# A nanobody against bacterial acylphosphatase

The starting design is a nanobody (VHH) that sits against a strand and a neighbouring helix of a bacterial acylphosphatase.

Target sequence: MTTAIHCLVRGQVQGVGYRAWCQGEAVTRGLSGWVRNRQSGDVETVLAGPSDIVNEMLAALWSGPAGASVSAVEGTPTEERPRGDFHVRPTV

Starting design: QLQLVESGGGLVQAGGSMRLSCAASGTFIIAPMGWHRQAPGKQRELVAKIFFDDISYDDSVKGRFTISRDNTKNTVYLQMNSLKVEDTAVYYCAAKSSPRGDWGYWGQGTQVTVSS

Modelled complex:
Amino acid sequence: MTTAIHCLVRGQVQGVGYRAWCQGEAVTRGLSGWVRNRQSGDVETVLAGPSDIVNEMLAALWSGPAGASVSAVEGTPTEERPRGDFHVRPTV
Amino acid sequence: QLQLVESGGGLVQAGGSMRLSCAASGTFIIAPMGWHRQAPGKQRELVAKIFFDDISYDDSVKGRFTISRDNTKNTVYLQMNSLKVEDTAVYYCAAKSSPRGDWGYWGQGTQVTVSS
Repeated sequence: MTTAIHCLVRGQVQGVGYRAWCQGEAVTRGLSGWVRNRQSGDVETVLAGPSDIVNEMLAALWSGPAGASVSAVEGTPTEERPRGDFHVRPTV
Repeated sequence: QLQLVESGGGLVQAGGSMRLSCAASGTFIIAPMGWHRQAPGKQRELVAKIFFDDISYDDSVKGRFTISRDNTKNTVYLQMNSLKVEDTAVYYCAAKSSPRGDWGYWGQGTQVTVSS
């Protein structure tokens, strides 16, 4: 079963290498999607792939790289279907 | 806002089985969820908790109840087997705001009645 989840990661999560870490973890797991910073201070990501692999990645978002302090991870199913690789997008 | 809705409760004979479901609506918090119960005149007590592969049960239900969750589908289940009259209670679905947070989100509850 495949799924796509839109997530917001809240906390001290910008300026600590979170996006690069997220991209690396997603690529290692073979997930499609993207990650970006929000001007709000959140990190935003869409994770797409097999549901069990997406579940593992969702748990990993709570950890992040050294230096991150994650206070919340929120998710919503999305109809977005990214293909191929996992990209870092510009801050919005 | 996260809203939790329980279903699946009702009347069942002792020794029987029942499955409770808890649906979360809208955006959900990816944090521990669990089932609590409150028997008449008693304090609400945690029955089972799940956060990915971290699962725990109250001793009174181990081996009889199984909690499960698909974090990508906002649904938590409680499979209750070998039910006893003392399992009679209102069962509440609950969620934490973070892995170490308090139980901050509650459903309305569903009645489970086990008759002899």

Every structure and every effect on binding here is computationally predicted, not measured. Residues are numbered sequentially along each chain, not by an antibody scheme.

The binder's CDR1 runs along the strand, with backbone hydrogen bonds from F28 to target G75 and from I30 to target V73. On the helix, binder F52 of CDR2 rests against target N55, L58 and A59, while S98 and P99 of CDR3 lean on target W62. Framework residue T72 meets target T3, I5 and V54.

## CDR1 and CDR2, along the strand and helix

The first variant carries G26Q, replacing a CDR1 glycine that only grazes target G75. Predicted affinity is essentially unchanged, and the starting design stays. The glutamine cannot be placed reliably, so its contacts offer no explanation.

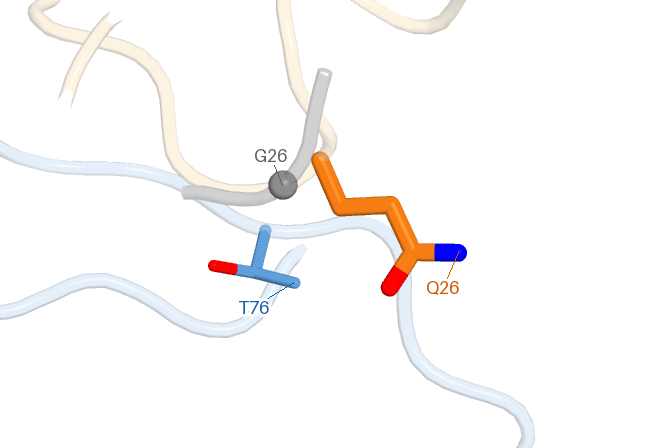
G26Q near target T76, with the old side chain in gray, the new one in orange and target residues in blue. The close-ups each come from a single predicted structure, whose polar contacts are dashed; the text goes by what most predictions agree on, which may be fewer bonds.

Next, F51L and F52Y change CDR2 together. Binder F51 brushes target W62, and F52 lies on target N55, L58 and A59. The pair comes out behind the starting design in the prediction. Neither new side chain has a dependable position. A tyrosine hydroxyl may suit this largely nonpolar patch poorly, but losing the ring at 51 could also matter.

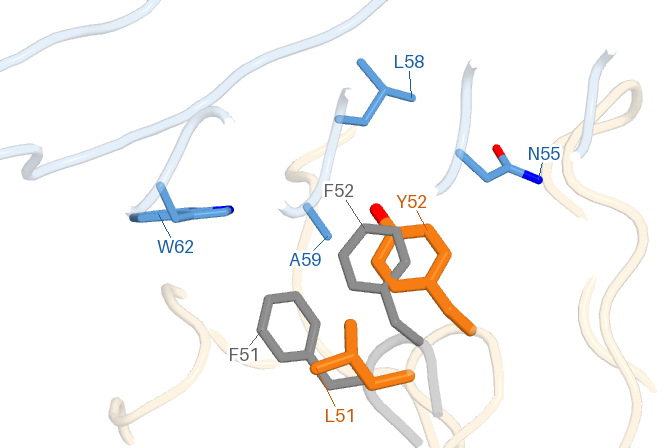
F51L and F52Y beside target N55, L58, A59 and W62.

F52Y is then paired with T27H, replacing a threonine that contacts target E74 and hydrogen-bonds to target T76. Predicted affinity decreases, and neither change is kept. The new residues' placement is uncertain. Both losing variants share F52Y, which casts suspicion on it without isolating it.

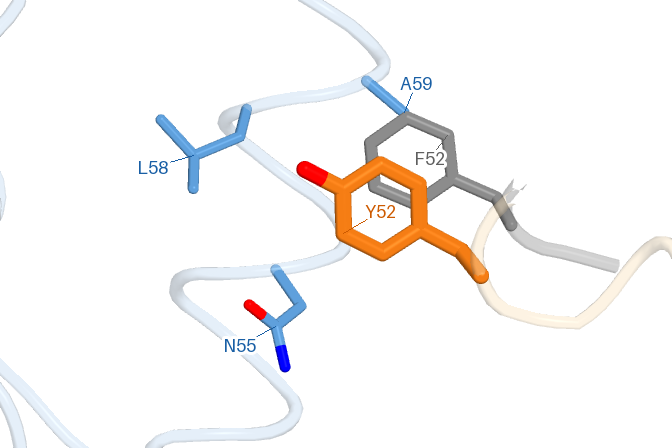
F52Y with target N55, L58 and A59.

## CDR3 and the strand-facing loop

S97R lengthens a CDR3 serine that lightly touches target W62 and S71. The variant comes out level with the starting design in the prediction and is not adopted. Arginine makes the same faint contacts, suggesting that its charge finds no partner.

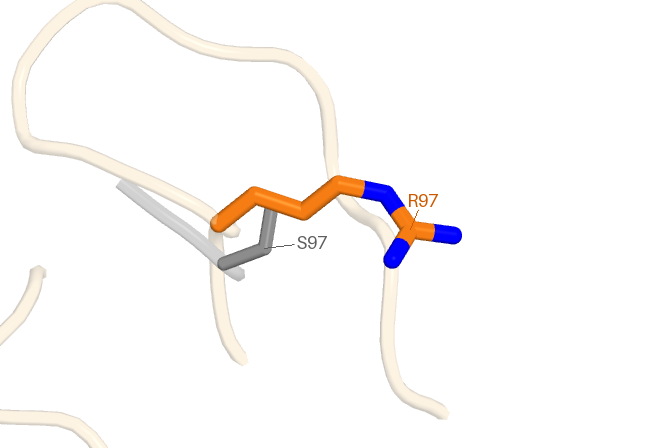
S97R, with no target residue close enough to be drawn.

I29F puts an aromatic ring in CDR1, where isoleucine rests against target E74. Predicted affinity increases greatly, making this the best design so far. F29 still lies on E74, but binder F28 gains packing against target I5 and T76, and framework N71 gains a hydrogen bond to target N55. Binder F52 loses its packing on target N55, as does binder S98 on target W62. The broad ring may cover the nonpolar stem of the glutamate better and settle the loop along the strand.

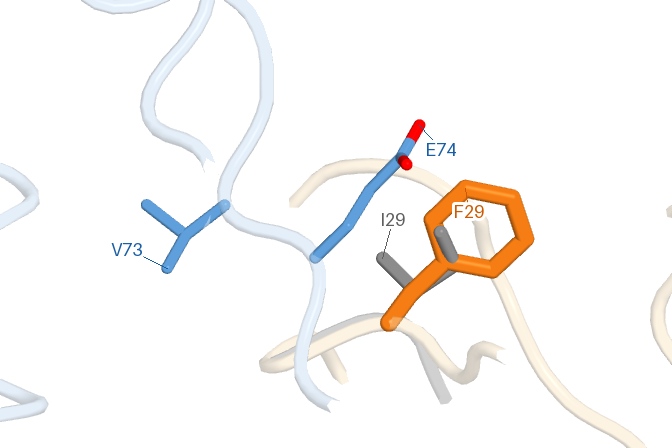
I29F beside target V73 and E74.

With F29 carried forward, K96R and S97R are tried together. Binder K96 has no lasting target contact, and S97 skims target W62, S71 and A72. This variant falls behind in the prediction. R96 remains out of steady contact, and R97 only grazes target W62 and A72, so the contacts do little to explain the decrease.

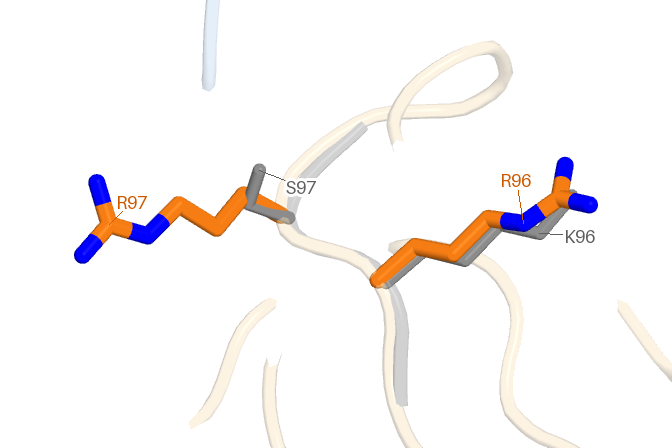
K96R and S97R, with no target residue within drawing range.

Another variant combines K96R, at that noncontacting lysine, with G26Q, at the glycine brushing target G75. Predicted affinity decreases sharply. Q26 makes glancing contact with target G75, T76 and P77, while R96 still has no steady partner. Binder N74 gains packing on target P77, and binder F28 loses it on target T76. Since G26Q alone is neutral in the starting design, the cost may come from K96R, from the combination, or from glutamine fitting less well in the F29 loop.

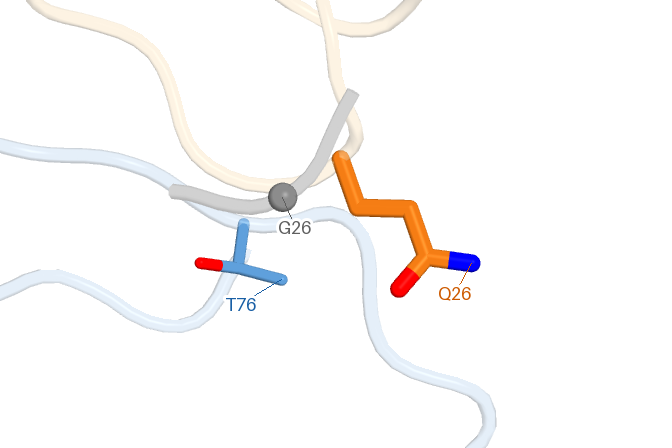
G26Q next to target T76.

S97R now comes with W103F, both in CDR3. The serine lightly touches target W62, S71 and A72, and the tryptophan has no persistent target contact. The pair comes out ahead in the prediction, and both changes join F29 in the best design so far. R97 merely brushes target A72, and F103 makes no steady contact. Elsewhere, binder I30 gains packing on target G75, and framework D70 gains hydrogen bonds to target S51 and N55. An indirect shift in how the nanobody sits is plausible. S97R has been tested alone only in the starting design, so neither change can take sole credit.

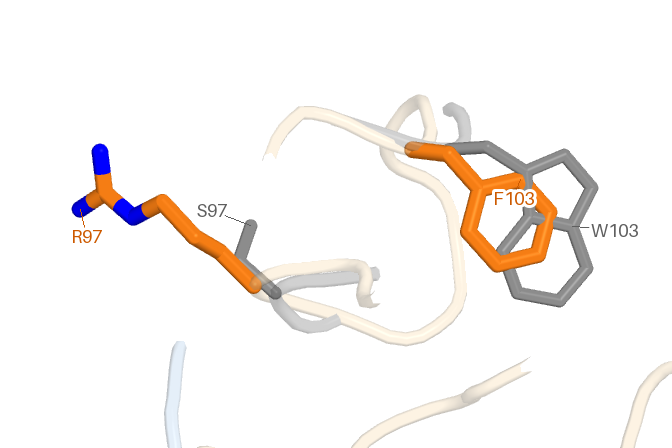
S97R and W103F, with no target residue near enough to show.

## The beginning of CDR1

G26Y places a large ring where glycine now skims target G75 and P77. The prediction puts it far behind the best design so far. The tyrosine has no reliable placement. Glycine may allow a backbone shape that this loop prefers, although the neutral G26Q result shows that the starting design can do without it.

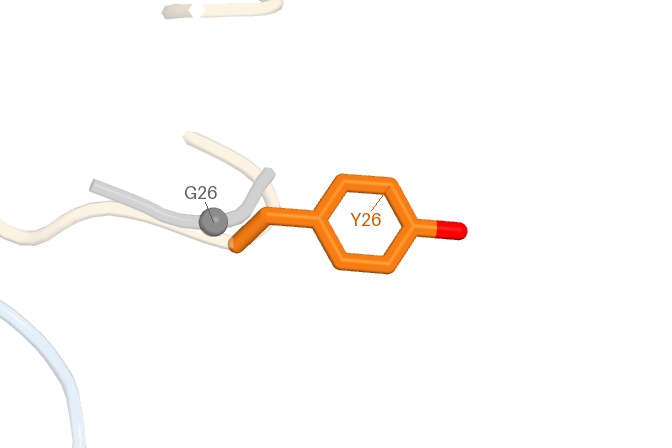
G26Y laid onto the earlier design's pose, with no target residue close enough to be drawn.

G26Q and T27Q alter that same glycine and the threonine that touches target E74 and hydrogen-bonds to target T76. A large decrease in predicted affinity follows. Neither glutamine can be positioned with confidence. A longer side chain at 27 might miss the short-range hydrogen bond, but the two effects cannot be separated.

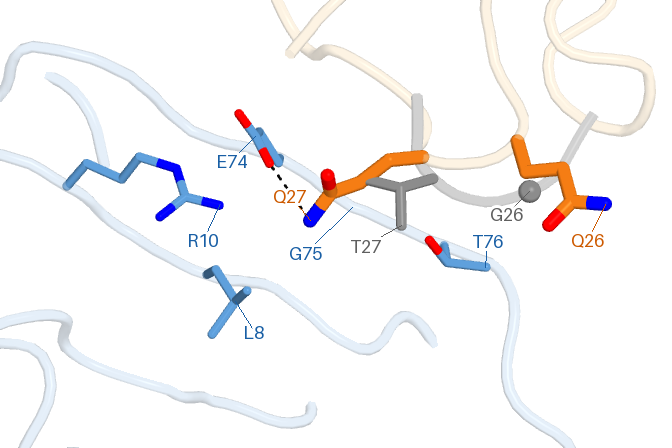
G26Q and T27Q among target L8, R10, E74, G75 and T76.

## The middle of CDR1 and the surface around target W62

I30V and S98L shorten one side chain and enlarge another. Binder I30 lies against target V73 and G75, with its backbone hydrogen-bonded to target W62 and V73; binder S98 grazes target W62 and S71. The variant comes out far behind in the prediction. V30 keeps both hydrogen bonds and contacts target L58 and V73, and L98 packs against target W62. However, framework D70 loses its bonds to target S51 and N55, and framework N71 loses its backbone bond to N55. The altered packing may tilt the framework away from the helix.

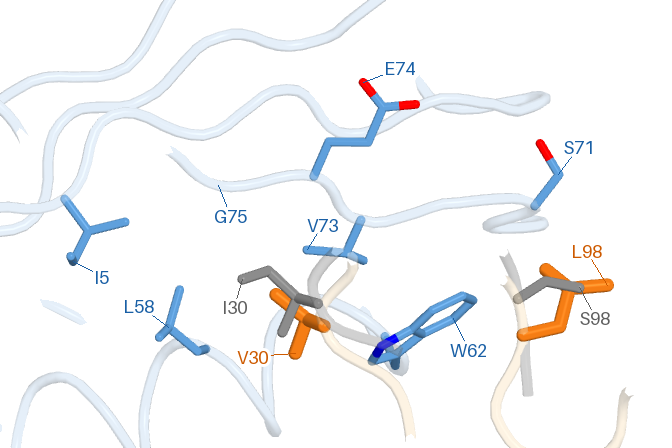
I30V and S98L with target residues including L58, W62, S71, V73 and G75.

F29V swaps the ring lying on target E74 for a small branched side chain. Predicted affinity decreases steeply. V29 only brushes target V73. Binder F28 loses its packing on target I5, binder I30 its packing on target G75, and framework D70 its bond to target S51. Valine seems too short to cover E74 and support the neighbouring contacts.

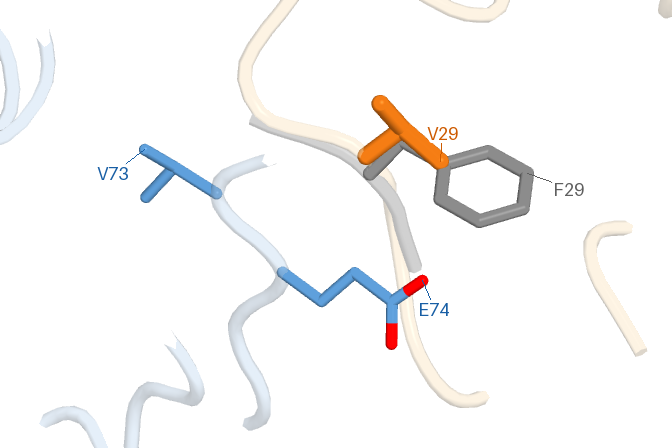
F29V beside target V73 and E74.

F29I restores the original isoleucine in place of the ring on target E74, alongside D102E at a CDR3 position with no stable target contact. In the prediction, this pair lands far behind. I29 still meets E74, and binder E102 finds no steady partner. Binder F52 regains target N55, while binder F28 loses target I5 and T76. This largely mirrors I29F, pointing to the missing ring, though D102E may contribute.

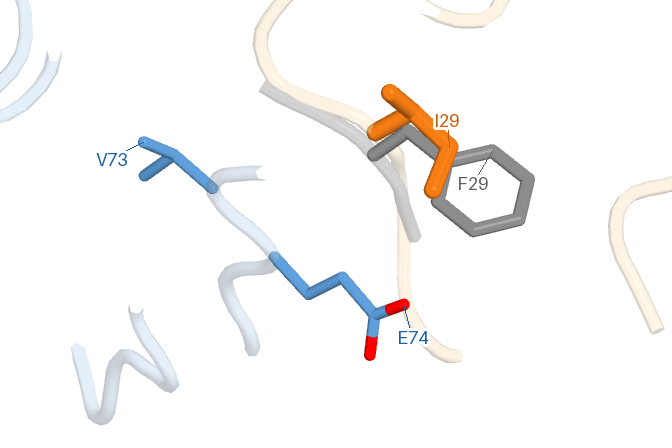
F29I with target V73 and E74.

F28N replaces a ring that spans target I5, G75, T76 and P77 with a small polar amide. Predicted affinity decreases. N28 keeps the backbone hydrogen bond to target G75 but none of the packing. Binder T27 loses its bond to target T76, and framework D70 and N71 each lose a bond to target N55. Backbone pairing alone appears insufficient to hold the loop as the ring does.

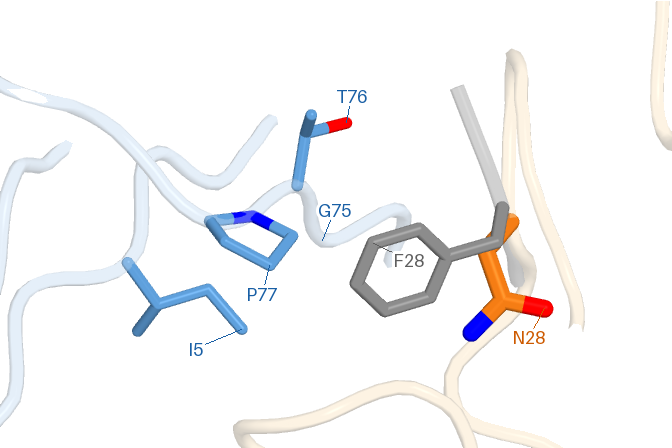
F28N facing target I5, G75, T76 and P77.

T27Q and F28L together replace the threonine at target E74 and T76 and the same broadly packed ring. Here predicted affinity decreases greatly. Q27 still touches E74 but makes no hydrogen bond to T76, and L28 retains only the backbone bond to target G75. Binder F52 gains packing on target N55, while the D70 bonds and the N71 backbone bond from framework to helix disappear. Hydrophobicity alone may not replace the ring at 28, though T27Q could account for part of the loss.

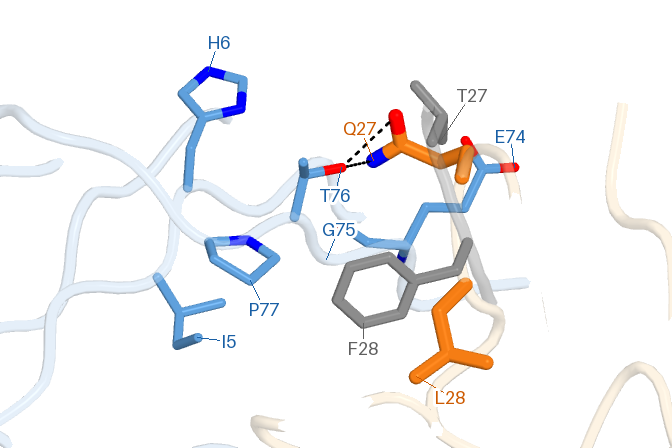
T27Q and F28L with target I5, H6, E74, G75, T76 and P77.

I30W introduces a bulky indole where isoleucine fits against target V73 and G75 and bonds through its backbone to target W62 and V73. The variant comes out far behind in the prediction. No trustworthy position emerges for the tryptophan, which is probably too large for the space between strand and helix.

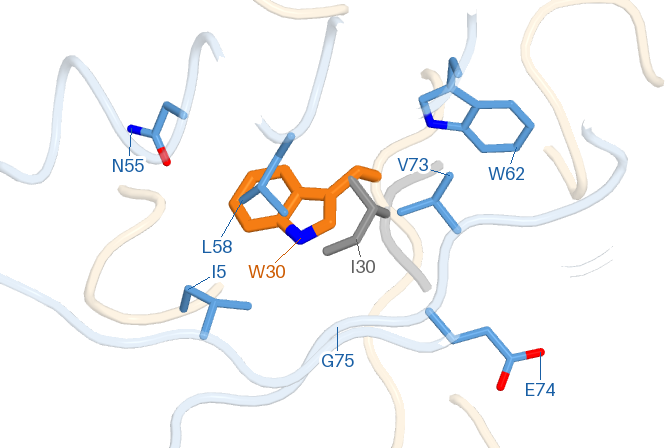
I30W amid target I5, N55, L58, W62, V73, E74 and G75.

## The whole interface

The best design overall carries I29F, S97R and W103F. It comes out far ahead of the starting design in the prediction, and its interface is modelled with moderate confidence.

Final design: QLQLVESGGGLVQAGGSMRLSCAASGTFFIAPMGWHRQAPGKQRELVAKIFFDDISYDDSVKGRFTISRDNTKNTVYLQMNSLKVEDTAVYYCAAKRSPRGDFGYWGQGTQVTVSS

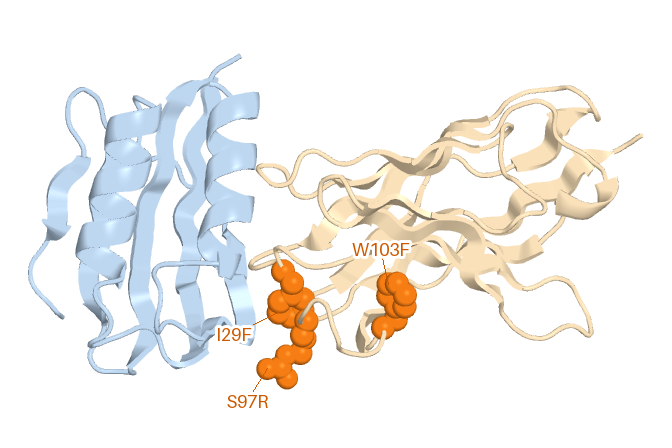
The final complex, with the target in pale blue, the binder in pale orange and side chains that differ from the start as orange spheres.

The predictions favor a binder whose CDR1 pairs backbone to backbone with target V73 and G75. The clearest preferences are phenylalanine at binder 29, over target E74, and at binder 28, across target I5 and G75 to P77. A medium-sized hydrophobic isoleucine suits position 30, and a short hydrogen-bonding threonine appears to suit 27, though that position is only changed in pairs.

On the helix, the favored design sets nonpolar F51, F52 and P99 against target L58, A59 and W62, while polar framework D70 and N71 supply hydrogen bonds around target S51 and N55. Binder R97 and F103 are favored as a pair despite little direct contact.

The predictions argue against smaller side chains at binder 28 or 29 and bulky rings at 26 or 30. Combinations containing F52Y or K96R also fare poorly, as do those that gain local packing while giving up the framework's hydrogen bonds to the helix.